# Shaping a nanobody against the phosphatase PhoE

A helical glutamine stands out at this site on PhoE, a broad specificity phosphatase from Rhodobacterales: its amide can both give and accept hydrogen bonds, and the starting nanobody gathers several side chains around it. Nothing here was measured at the bench, and all structures and outcomes come from a structure prediction model.

Target sequence: MRVFYLSHPQIALDRQVPVPRWGLNHQGRLRLEAALSMSWHRKITRIVSSTESKAMETAAHFAEAKSLPLTAFPELHENDRSATGFLPPEEFEAVADAFFAHPDKSIRGWEPARRAQARVIAAVGQVLDGHETGDVLICGHGGVGTLLMLSLAGKPISRDADQPAGGGNLFAFDPESRALLFGWTPLEEMPPL

Starting nanobody: EVQLVESGGGVVQPGGSLRLSCAASGFISKNDILSWVRQAPGKGPEWVSSIILRSGTTLYADSVKGRFTISRDNSKNTLYLQMNSLRPEDTALYYCAKEYKYQPGGFDYSSQGTLVTVSS

Here is the predicted structure of the unmutated complex.
């Protein structure tokens, strides 16, 4: 039994819409469509996501193809960045660097990285409560996903472990031991499992 | 920092072909995605094509699929866009870009781009 954590792929940025309501763009959807033909997800029996539109849309691609229900968990949401709203790309990357570098501090009013890590760990615990059989797919986000992955690996918070570009990356862990099986891997590099 | 410089644009007739180049200087990781984005006069940016460097996977917008080919020459650190069967609606300023890690779908448009004009 494995738990796969999948970050949403590319999104449609729309400054007139709150960030949690941003959906996938065409490139992101194409990547998910291609992933449906792969074998790594053949044993998935349960699909969950955060309540953010991009994560729910990502999960829905798999849930619809497999005729599985989709359950959403609010506490799986991305690091809360609402204090800054939209930032220009260079400024966003600088704030993200500081967020990972100072995990106990609120950078520009963002949720501190250590708090976000604790939140997502607890949320995953709630997802896995009840001892499921088969593989579980959790669709979420790159920021909190990296924090979760680092915790599973027993490593300190660092941006060096950040996901590859584009989103649509996954890692896997053993739900009982909480041991990381493999780290961030783009959908396109997933081998048969 | 990575700097990207486009070239190869020009004026062609409908049905013609062009090959765009994007020379990269600086470090590009195998974890990066490189893309072509275009902007027609009076319109917003439109994603055209991407290559996921780690796997070599290529992706295309529906409007260009089957006509355009993205490729990379690893030895020259150069990205290409082969454009065949060009149409007037392909007229645009073409940019190559590296995707931001923390904001999937976001691109850096710091370059000047290369102009492609398709007209009879």
């Amino acid at each position: 039994m494995r738990v796969f954590y999948l970050s949403h792929p590319q999104i449609a940025l729309d400054r007139q819409v709150p960030v949690p309501r941003w959906g996938l763009n065409h490139q992101g959807r194409l990547r998910l469509e291609a992933a449906l033909s792969m074998s790594w997800h053949r044993k998935i029996t349960r699909i969950v996501s955060s309540t953010e539109s991009k994560a729910m849309e990502t999960a829905a691609h798999f849930a619809e193809a497999k005729s599985l229900p989709l359950t959403a968990f609010p506490e799986l949401h991305e690091n809360d960045r609402s204090a800054t709203g939209f930032l220009p790309p260079e400024e966003f990357e600088a704030v993200a660097d500081a967020f990972f570098a100072h995990p106990d501090k609120s950078i520009r009013g963002w949720e501190p990285a250590r708090r976000a890590q604790a939140r997502v760990i607890a949320a995953v615990g709630q997802v896995l409560d009840g001892h499921e059989t088969g593989d579980v797919l959790i669709c979420g986000h790159g920021g909190v996903g990296t924090l979760l992955m680092l915790s599973l690996a027993g490593k300190p918070i660092s941006r060096d472990a950040d996901q590859p570009a584009g989103g649509g990356n996954l890692f896997a862990f053993d739900p009982e031991s909480r041991a990381l099986l493999f780290g961030w891997t783009p959908l396109e590099e997933m081998p048969p499992l | 920092e990575v700097q990207l410089v486009e070239s190869g644009g020009g004026v062609v007739q409908p049905g013609g072909s062009l090959r765009l180049s994007c020379a990269a200087s600086g470090f590009i990781s195998k974890n990066d995605i490189l893309s072509w984005v275009r902007q027609a006069p009076g319109k917003g940016p439109e994603w055209v094509s991407s290559i996921i460097l780690r796997s070599g996977t290529t992706l295309y917008a529906d409007s260009v699929k089957g006509r355009f080919t993205i490729s990379r020459d690893n030895s020259k650190n150069t990205l290409y866009l082969q454009m065949n069967s060009l149409r007037p609606e392909d007229t645009a300023l073409y940019y190559c870009a590296k995707e931001y890690k923390y904001q999937p779908g976001g691109f850096d448009y710091s370059s000047q781009g290369t102009l492609v004009t398709v007209s009879s």

Numbering runs sequentially along each chain, without an antibody scheme, and every mutation is in the binder.

The glutamine, target Q27, meets binder W47, S50 and L59. The binder's second loop lies against the acidic target pair E188 and E189, while its third loop reaches from target Q10 to F92.

## Trial 1: S55→Y

With S55→Y, the nanobody is predicted to bind much more weakly than the starting design. Binder S55 rests against target E188, and with tyrosine there the model finds no reliable placement for the nanobody. An aromatic ring may need more room than this position offers. The serine stays.

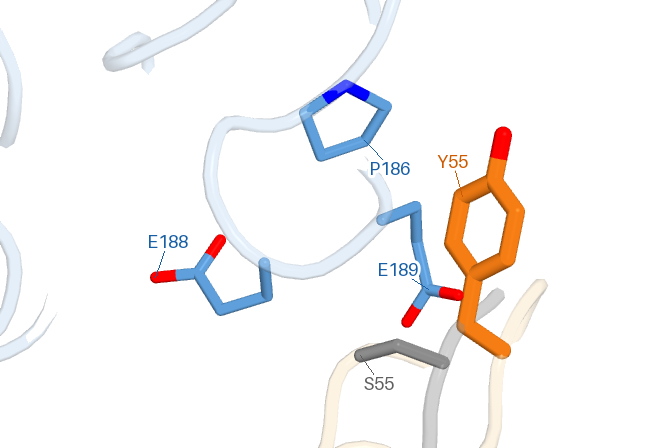
S55→Y near target P186, E188 and E189, with the old side chain gray, the new one orange and target residues blue. Here and below, any dashes link polar atoms that lie close in one sampled model; the discussion ignores those that don't recur across predictions.

## Trial 2: N31→G/L59→H/Y102→K

Predicted binding for N31→G/L59→H/Y102→K is far weaker than for the start, which remains the best design so far. Originally, binder N31 touches target P164 and forms a backbone hydrogen bond with A165, while binder L59 lies against target Q27 and R31. Binder Y102 hydrogen-bonds to target R81 and nestles among residues including F92, A96 and F100. The variant's pose is too uncertain to describe, and no single mutation can be blamed.

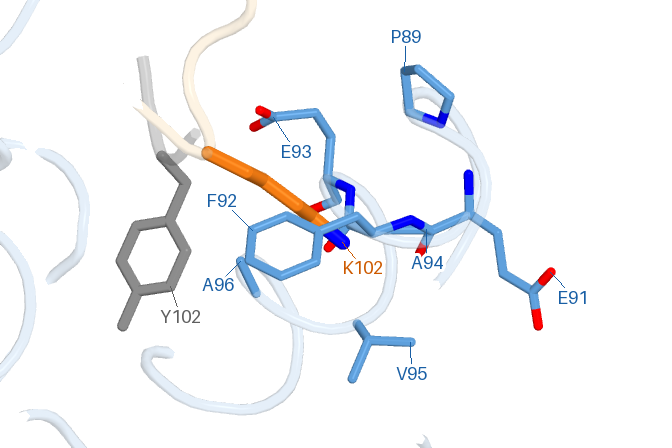
Y102→K, laid onto the earlier design's pose, near target F92, E93 and A96.

## Trial 3: K101→I/P104→L/F107→Y

K101→I/P104→L/F107→Y greatly underperforms the start in silico and is dropped. Binder K101 touches target A165, and binder F107 has no steady partner. Binder P104 fits against target H8, Q10, G166 and G167, its backbone hydrogen-bonded to that of I11. Proline restricts the backbone, so replacing it could disturb both fit and loop shape, but this is inference: the mutations came together and yield no dependable pose.

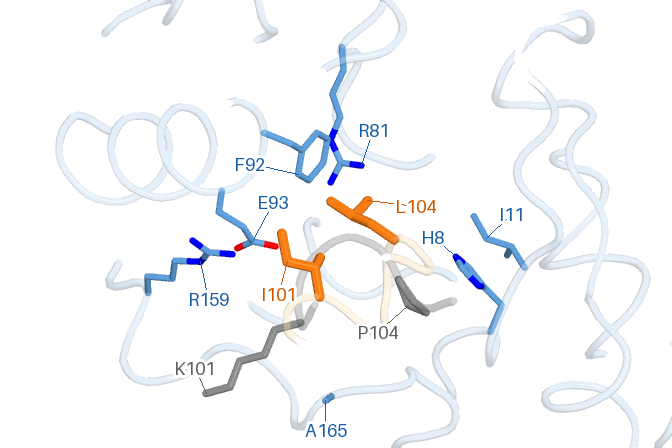
P104→L and K101→I, laid onto the earlier design's pose, with target H8, I11, F92 and A165.

## Trial 4: Q103→I

The Q103→I variant is predicted to bind more tightly and becomes the best design so far. Glutamine touches target L13; isoleucine keeps that contact and also reaches target F92. A branched hydrocarbon plausibly suits these nonpolar neighbours better than a polar amide does.

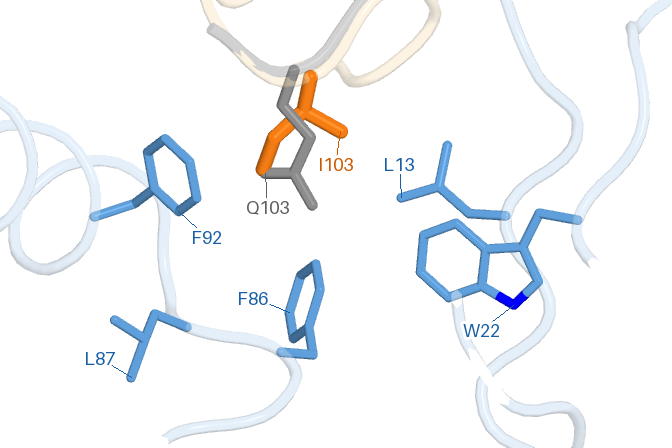
Q103→I among target L13, W22, F86, L87 and F92.

## Trial 5: R54→P/Y102→F/G106→I

R54→P/Y102→F/G106→I leaves predicted binding about the same and is not carried forward. Proline at binder 54 still touches target E189 but loses the salt bridge and the contact with P186. Binder F102 stays on target F92 and D162 while exchanging other partners for E93 and R159. Binder I106 settles against target L13, which glycine only grazed.

Elsewhere, binder Y100 gains hydrogen bonds to target E93 and the P89 backbone, while binder N31 loses its contacts and I103 leaves target L13. Gains and losses may cancel.

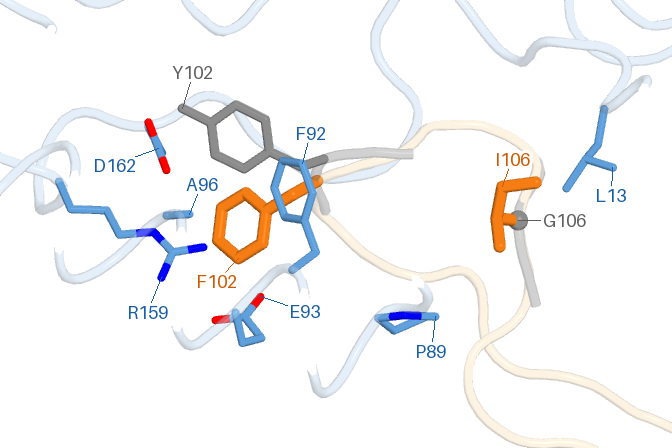
Y102→F and G106→I with target L13, F92, E93, R159 and D162.

## Trial 6: I33→V/Y102→N/G106→L

With I33→V/Y102→N/G106→L, predicted binding is stronger, and all three mutations join I103 in the best design so far. Binder V33 keeps the contact with target A165. Binder N102 gives up most of the tyrosine's contacts but retains target F92 and hydrogen-bonds to E93. Binder L106 covers target L13, F86 and P89, a nonpolar patch that glycine hardly reached.

New hydrogen bonds also link binder E99 to the target G166 backbone and binder Y100 to target E93. Burying the patch is an attractive explanation, although the leucine is not tested alone.

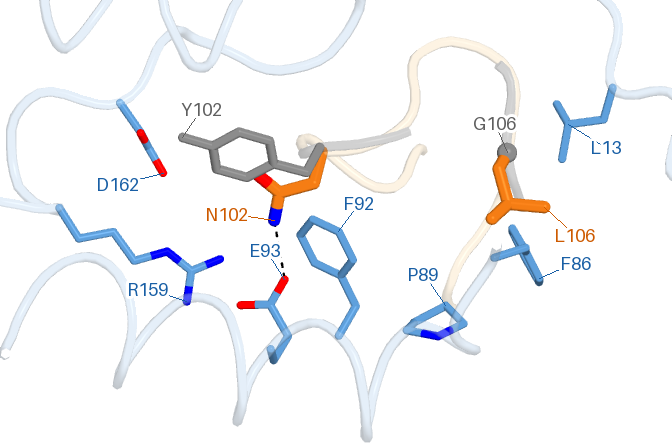
Y102→N and G106→L with target L13, F86, P89, F92 and E93.

## Trial 7: E99→H

E99→H makes predicted binding far weaker than that of the best design so far. Binder E99 lies against target Q10 and hydrogen-bonds to it and to the G166 backbone. The histidine variant cannot be placed with confidence. Its ring probably cannot reproduce the reach and geometry of the carboxylate, which is retained.

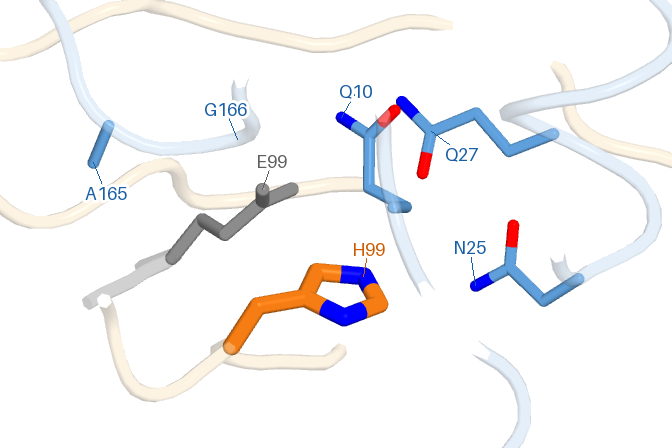
E99→H near target Q10, N25, Q27 and G166.

## Trial 8: S55→M

The S55→M variant underperforms by a wide margin in silico and is discarded. Serine's contact with target E188 gives way to an uncertain pose. Flexible methionine fares poorly just as tyrosine did, suggesting that this position has little tolerance for bulk.

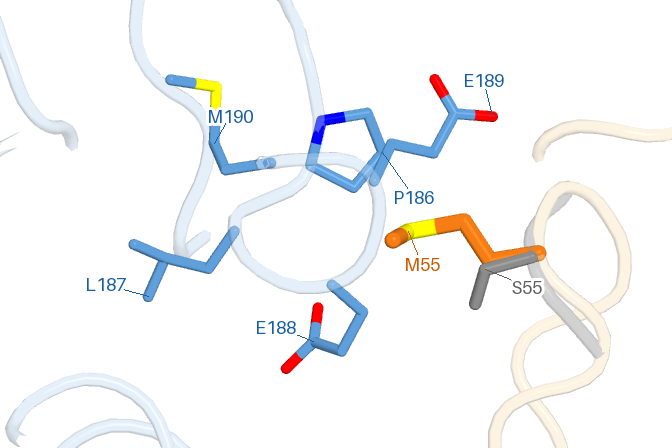
S55→M, laid onto the earlier design's pose, beside target P186, E188 and E189.

## Trial 9: D32→L

After D32→L, the nanobody is predicted to bind much more weakly, so aspartate stays. Either residue only brushes target A165, and the differences appear in the third loop. Binder Y100 and N102 lose their hydrogen bonds to target E93, and binder K101 leaves target A165. In exchange, N102 bonds to target D162 and binder I103 touches target F92. The aspartate may support that loop's shape, since its own target contact does not explain the result.

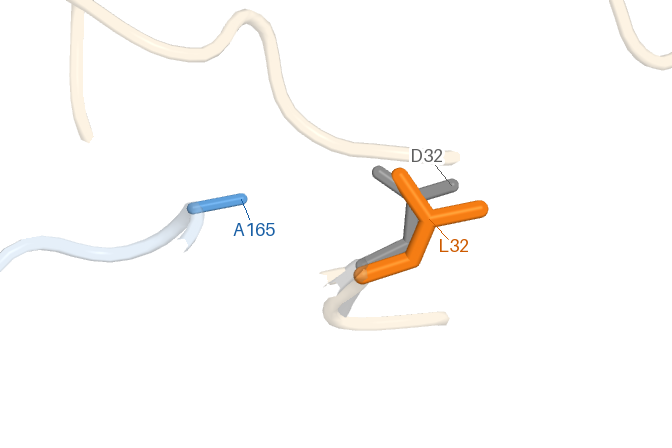
D32→L beside target A165.

## Trial 10: R54→P

On its own, R54→P weakens predicted binding and is not kept. Arginine lies along target P186 and E189 and forms a salt bridge with the latter; proline retains only P186. Losing the charge pair is a likely cost, and the companion mutations in trial 5 may have offset it.

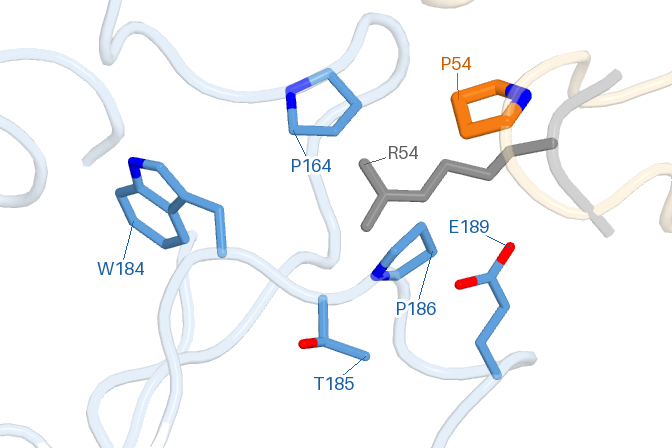
R54→P near target W184, P186 and E189.

## Trial 11: N31→G

N31→G underperforms the best design so far in silico. The backbone hydrogen bond to target A165 survives, as it needs no side chain, but the contact with target P164 disappears. Binder E99 also loses its bond to target G166, while binder L59 gains contact with target Q27. The asparagine side chain seems to contribute useful packing, and it stays.

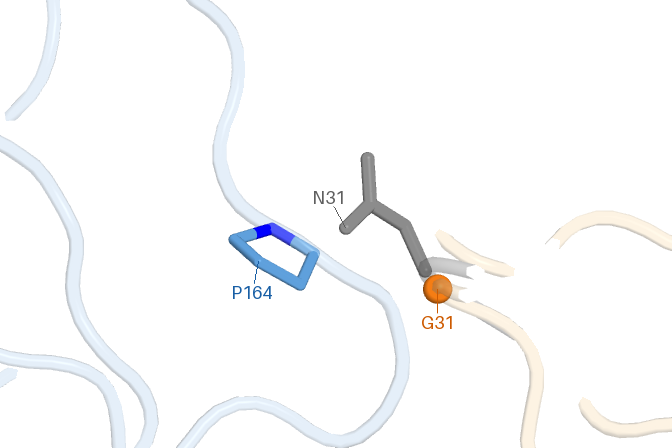
N31→G beside target P164.

## Trial 12: Y100→A

For Y100→A, predicted binding is stronger, making this the best design so far. Tyrosine lies against target P89 and E93 and hydrogen-bonds to E93, whereas alanine merely grazes target A165. Binder E99 loses its bond to the target G166 backbone as well. These contacts do not explain the gain; perhaps the smaller residue lets the loop sit with less strain.

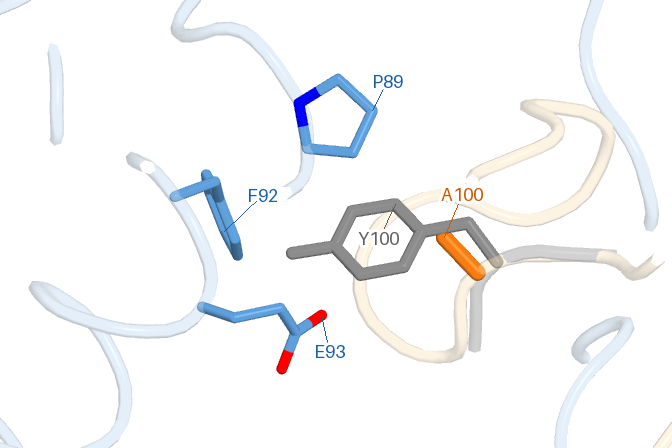
Y100→A with target P89, F92 and E93.

## Trial 13: R54→Y/S55→K/E99→Q

The R54→Y/S55→K/E99→Q variant is predicted to bind far more weakly and is set aside. Binder Y54 still touches target P186 and E189 but cannot form a salt bridge. Binder K55 trades target E188 for packing and hydrogen bonds with E189, and binder Q99 keeps target Q10 while adding a bond to Q27. Nearby, binder T57 bonds to target E189, and binder I52 exchanges target R31 for P186.

New hydrogen bonds thus do not guarantee improvement. The lost salt bridge and added bulk at 55 are plausible causes, though neither is isolated here.

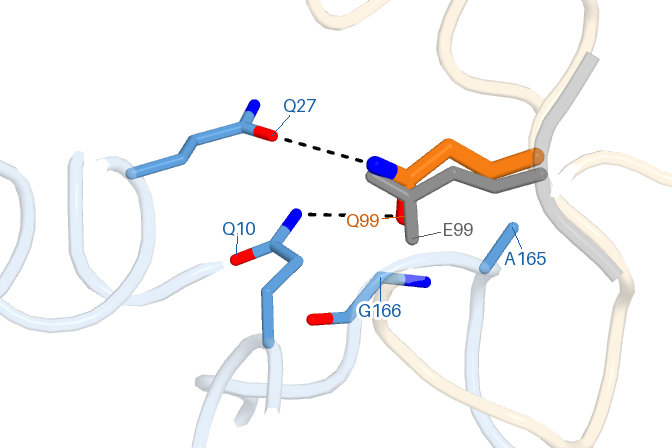
E99→Q with target Q10, Q27, A165 and G166.

## Trial 14: K30→R

Predicted binding is essentially unchanged by K30→R, and lysine is kept. Lysine has no lasting target contact, and arginine only skims target E189. Swapping one positive side chain for another at the rim appears to matter little.

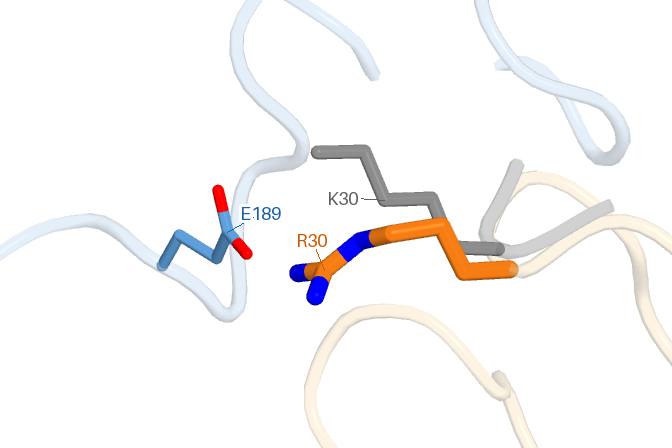
K30→R near target E189.

## Trial 15: L59→H

Taken alone, L59→H gives much weaker predicted binding. Leucine spans target Q27 and R31. Histidine keeps R31 but leaves Q27 to touch and hydrogen-bond with target E188, which binder S55 no longer contacts. The new polar interaction apparently fails to repay the lost packing, and leucine remains.

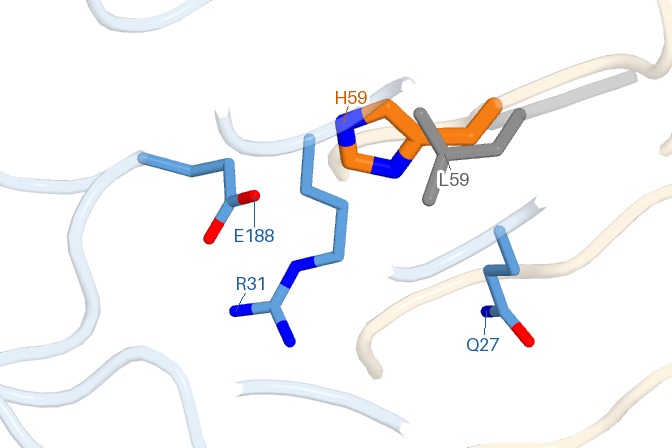
L59→H with target Q27, R31 and E188.

## Trial 16: R54→H/A100→W/N102→W

In silico, R54→H/A100→W/N102→W underperforms the best design so far and is not adopted. Binder H54 replaces the salt bridge to target E189 with a hydrogen bond. Binder W100 reaches target P89 and F92, while binder W102 extends beyond target F92 to A96, F100, R159 and D162. Both tryptophans hydrogen-bond to target E93.

Meanwhile, binder S55 shifts from target E188 to E189, and binder L106 loses target P89. The large rings may displace useful neighbours, or the missing salt bridge may outweigh their contribution.

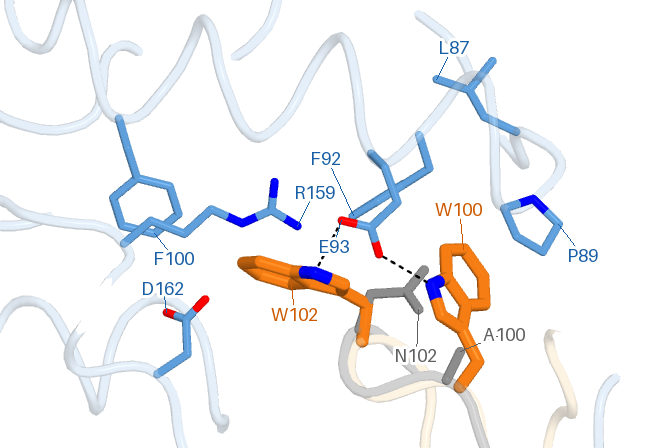
N102→W and A100→W among target P89, F92, E93, F100, R159 and D162.

## Trial 17: K101→N/P104→D/L106→M

With K101→N/P104→D/L106→M, the nanobody is predicted to bind much more weakly, and the mutations are dropped. Binder K101 makes only glancing contacts, but P104 fits between the target loops bearing H8 and G166, and binder L106 covers target L13, F86 and P89. No trustworthy pose emerges for the variant. Burying a charge in place of proline could be costly, although here, as in trial 3, other mutations accompany its loss.

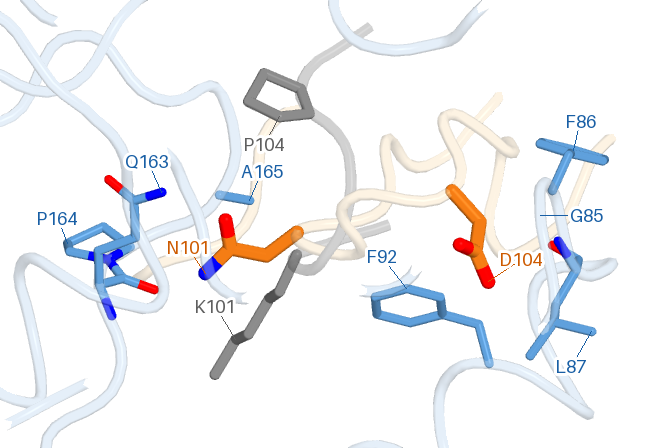
P104→D and K101→N, laid onto the earlier design's pose, with target F86, F92, Q163 and A165.

## The final design

The best design overall comes from trial 12 and carries I33→V/Y100→A/Y102→N/Q103→I/G106→L. It is predicted to bind much more tightly than the start, with a confidently modelled interface.

Final sequence: EVQLVESGGGVVQPGGSLRLSCAASGFISKNDVLSWVRQAPGKGPEWVSSIILRSGTTLYADSVKGRFTISRDNSKNTLYLQMNSLRPEDTALYYCAKEAKNIPGLFDYSSQGTLVTVSS

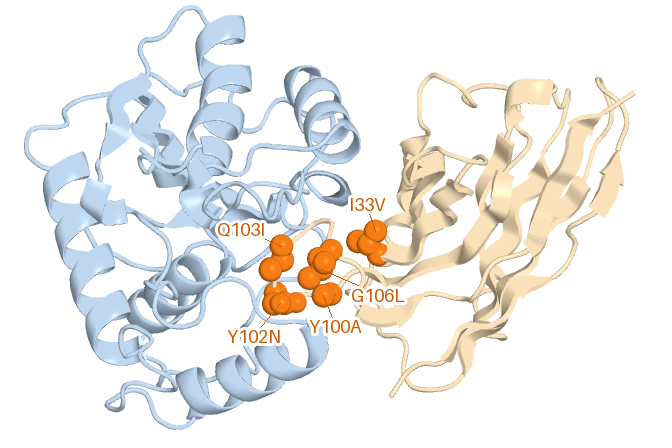
The final complex, with the target pale blue, the binder pale orange and side chains that differ from the start as orange spheres.

## What this target wants from a binder

In the binder's third loop, the predictions favor glutamate at 99 to hydrogen-bond with target Q10, alanine over tyrosine at 100, and isoleucine over glutamine at 103, although I103 has no steady contact in the final model. They also favor designs with binder N102 against target F92, binder P104 between the target loops, and binder L106 on the nonpolar patch of target L13, F86 and P89. Evidence for those three positions comes only from combined mutations.

Facing the target's acidic E188 and E189, the predictions favor a positive arginine at binder 54 and a small serine at 55. They prefer leucine at binder 59 across target Q27 and R31, asparagine at binder 31 against target P164, and aspartate at binder 32 despite its slight contact. Binder W47 and S50 hydrogen-bond to target Q27 in both the starting and final models, but neither is tested.

The predictions argue against bulk at binder 55, histidine at 59 or 99, leucine at 32, glycine at 31, and giving up the salt bridge at 54. Replacing P104 also looks risky. Overall, they favor a close fit with moderately sized side chains over simply adding contacts.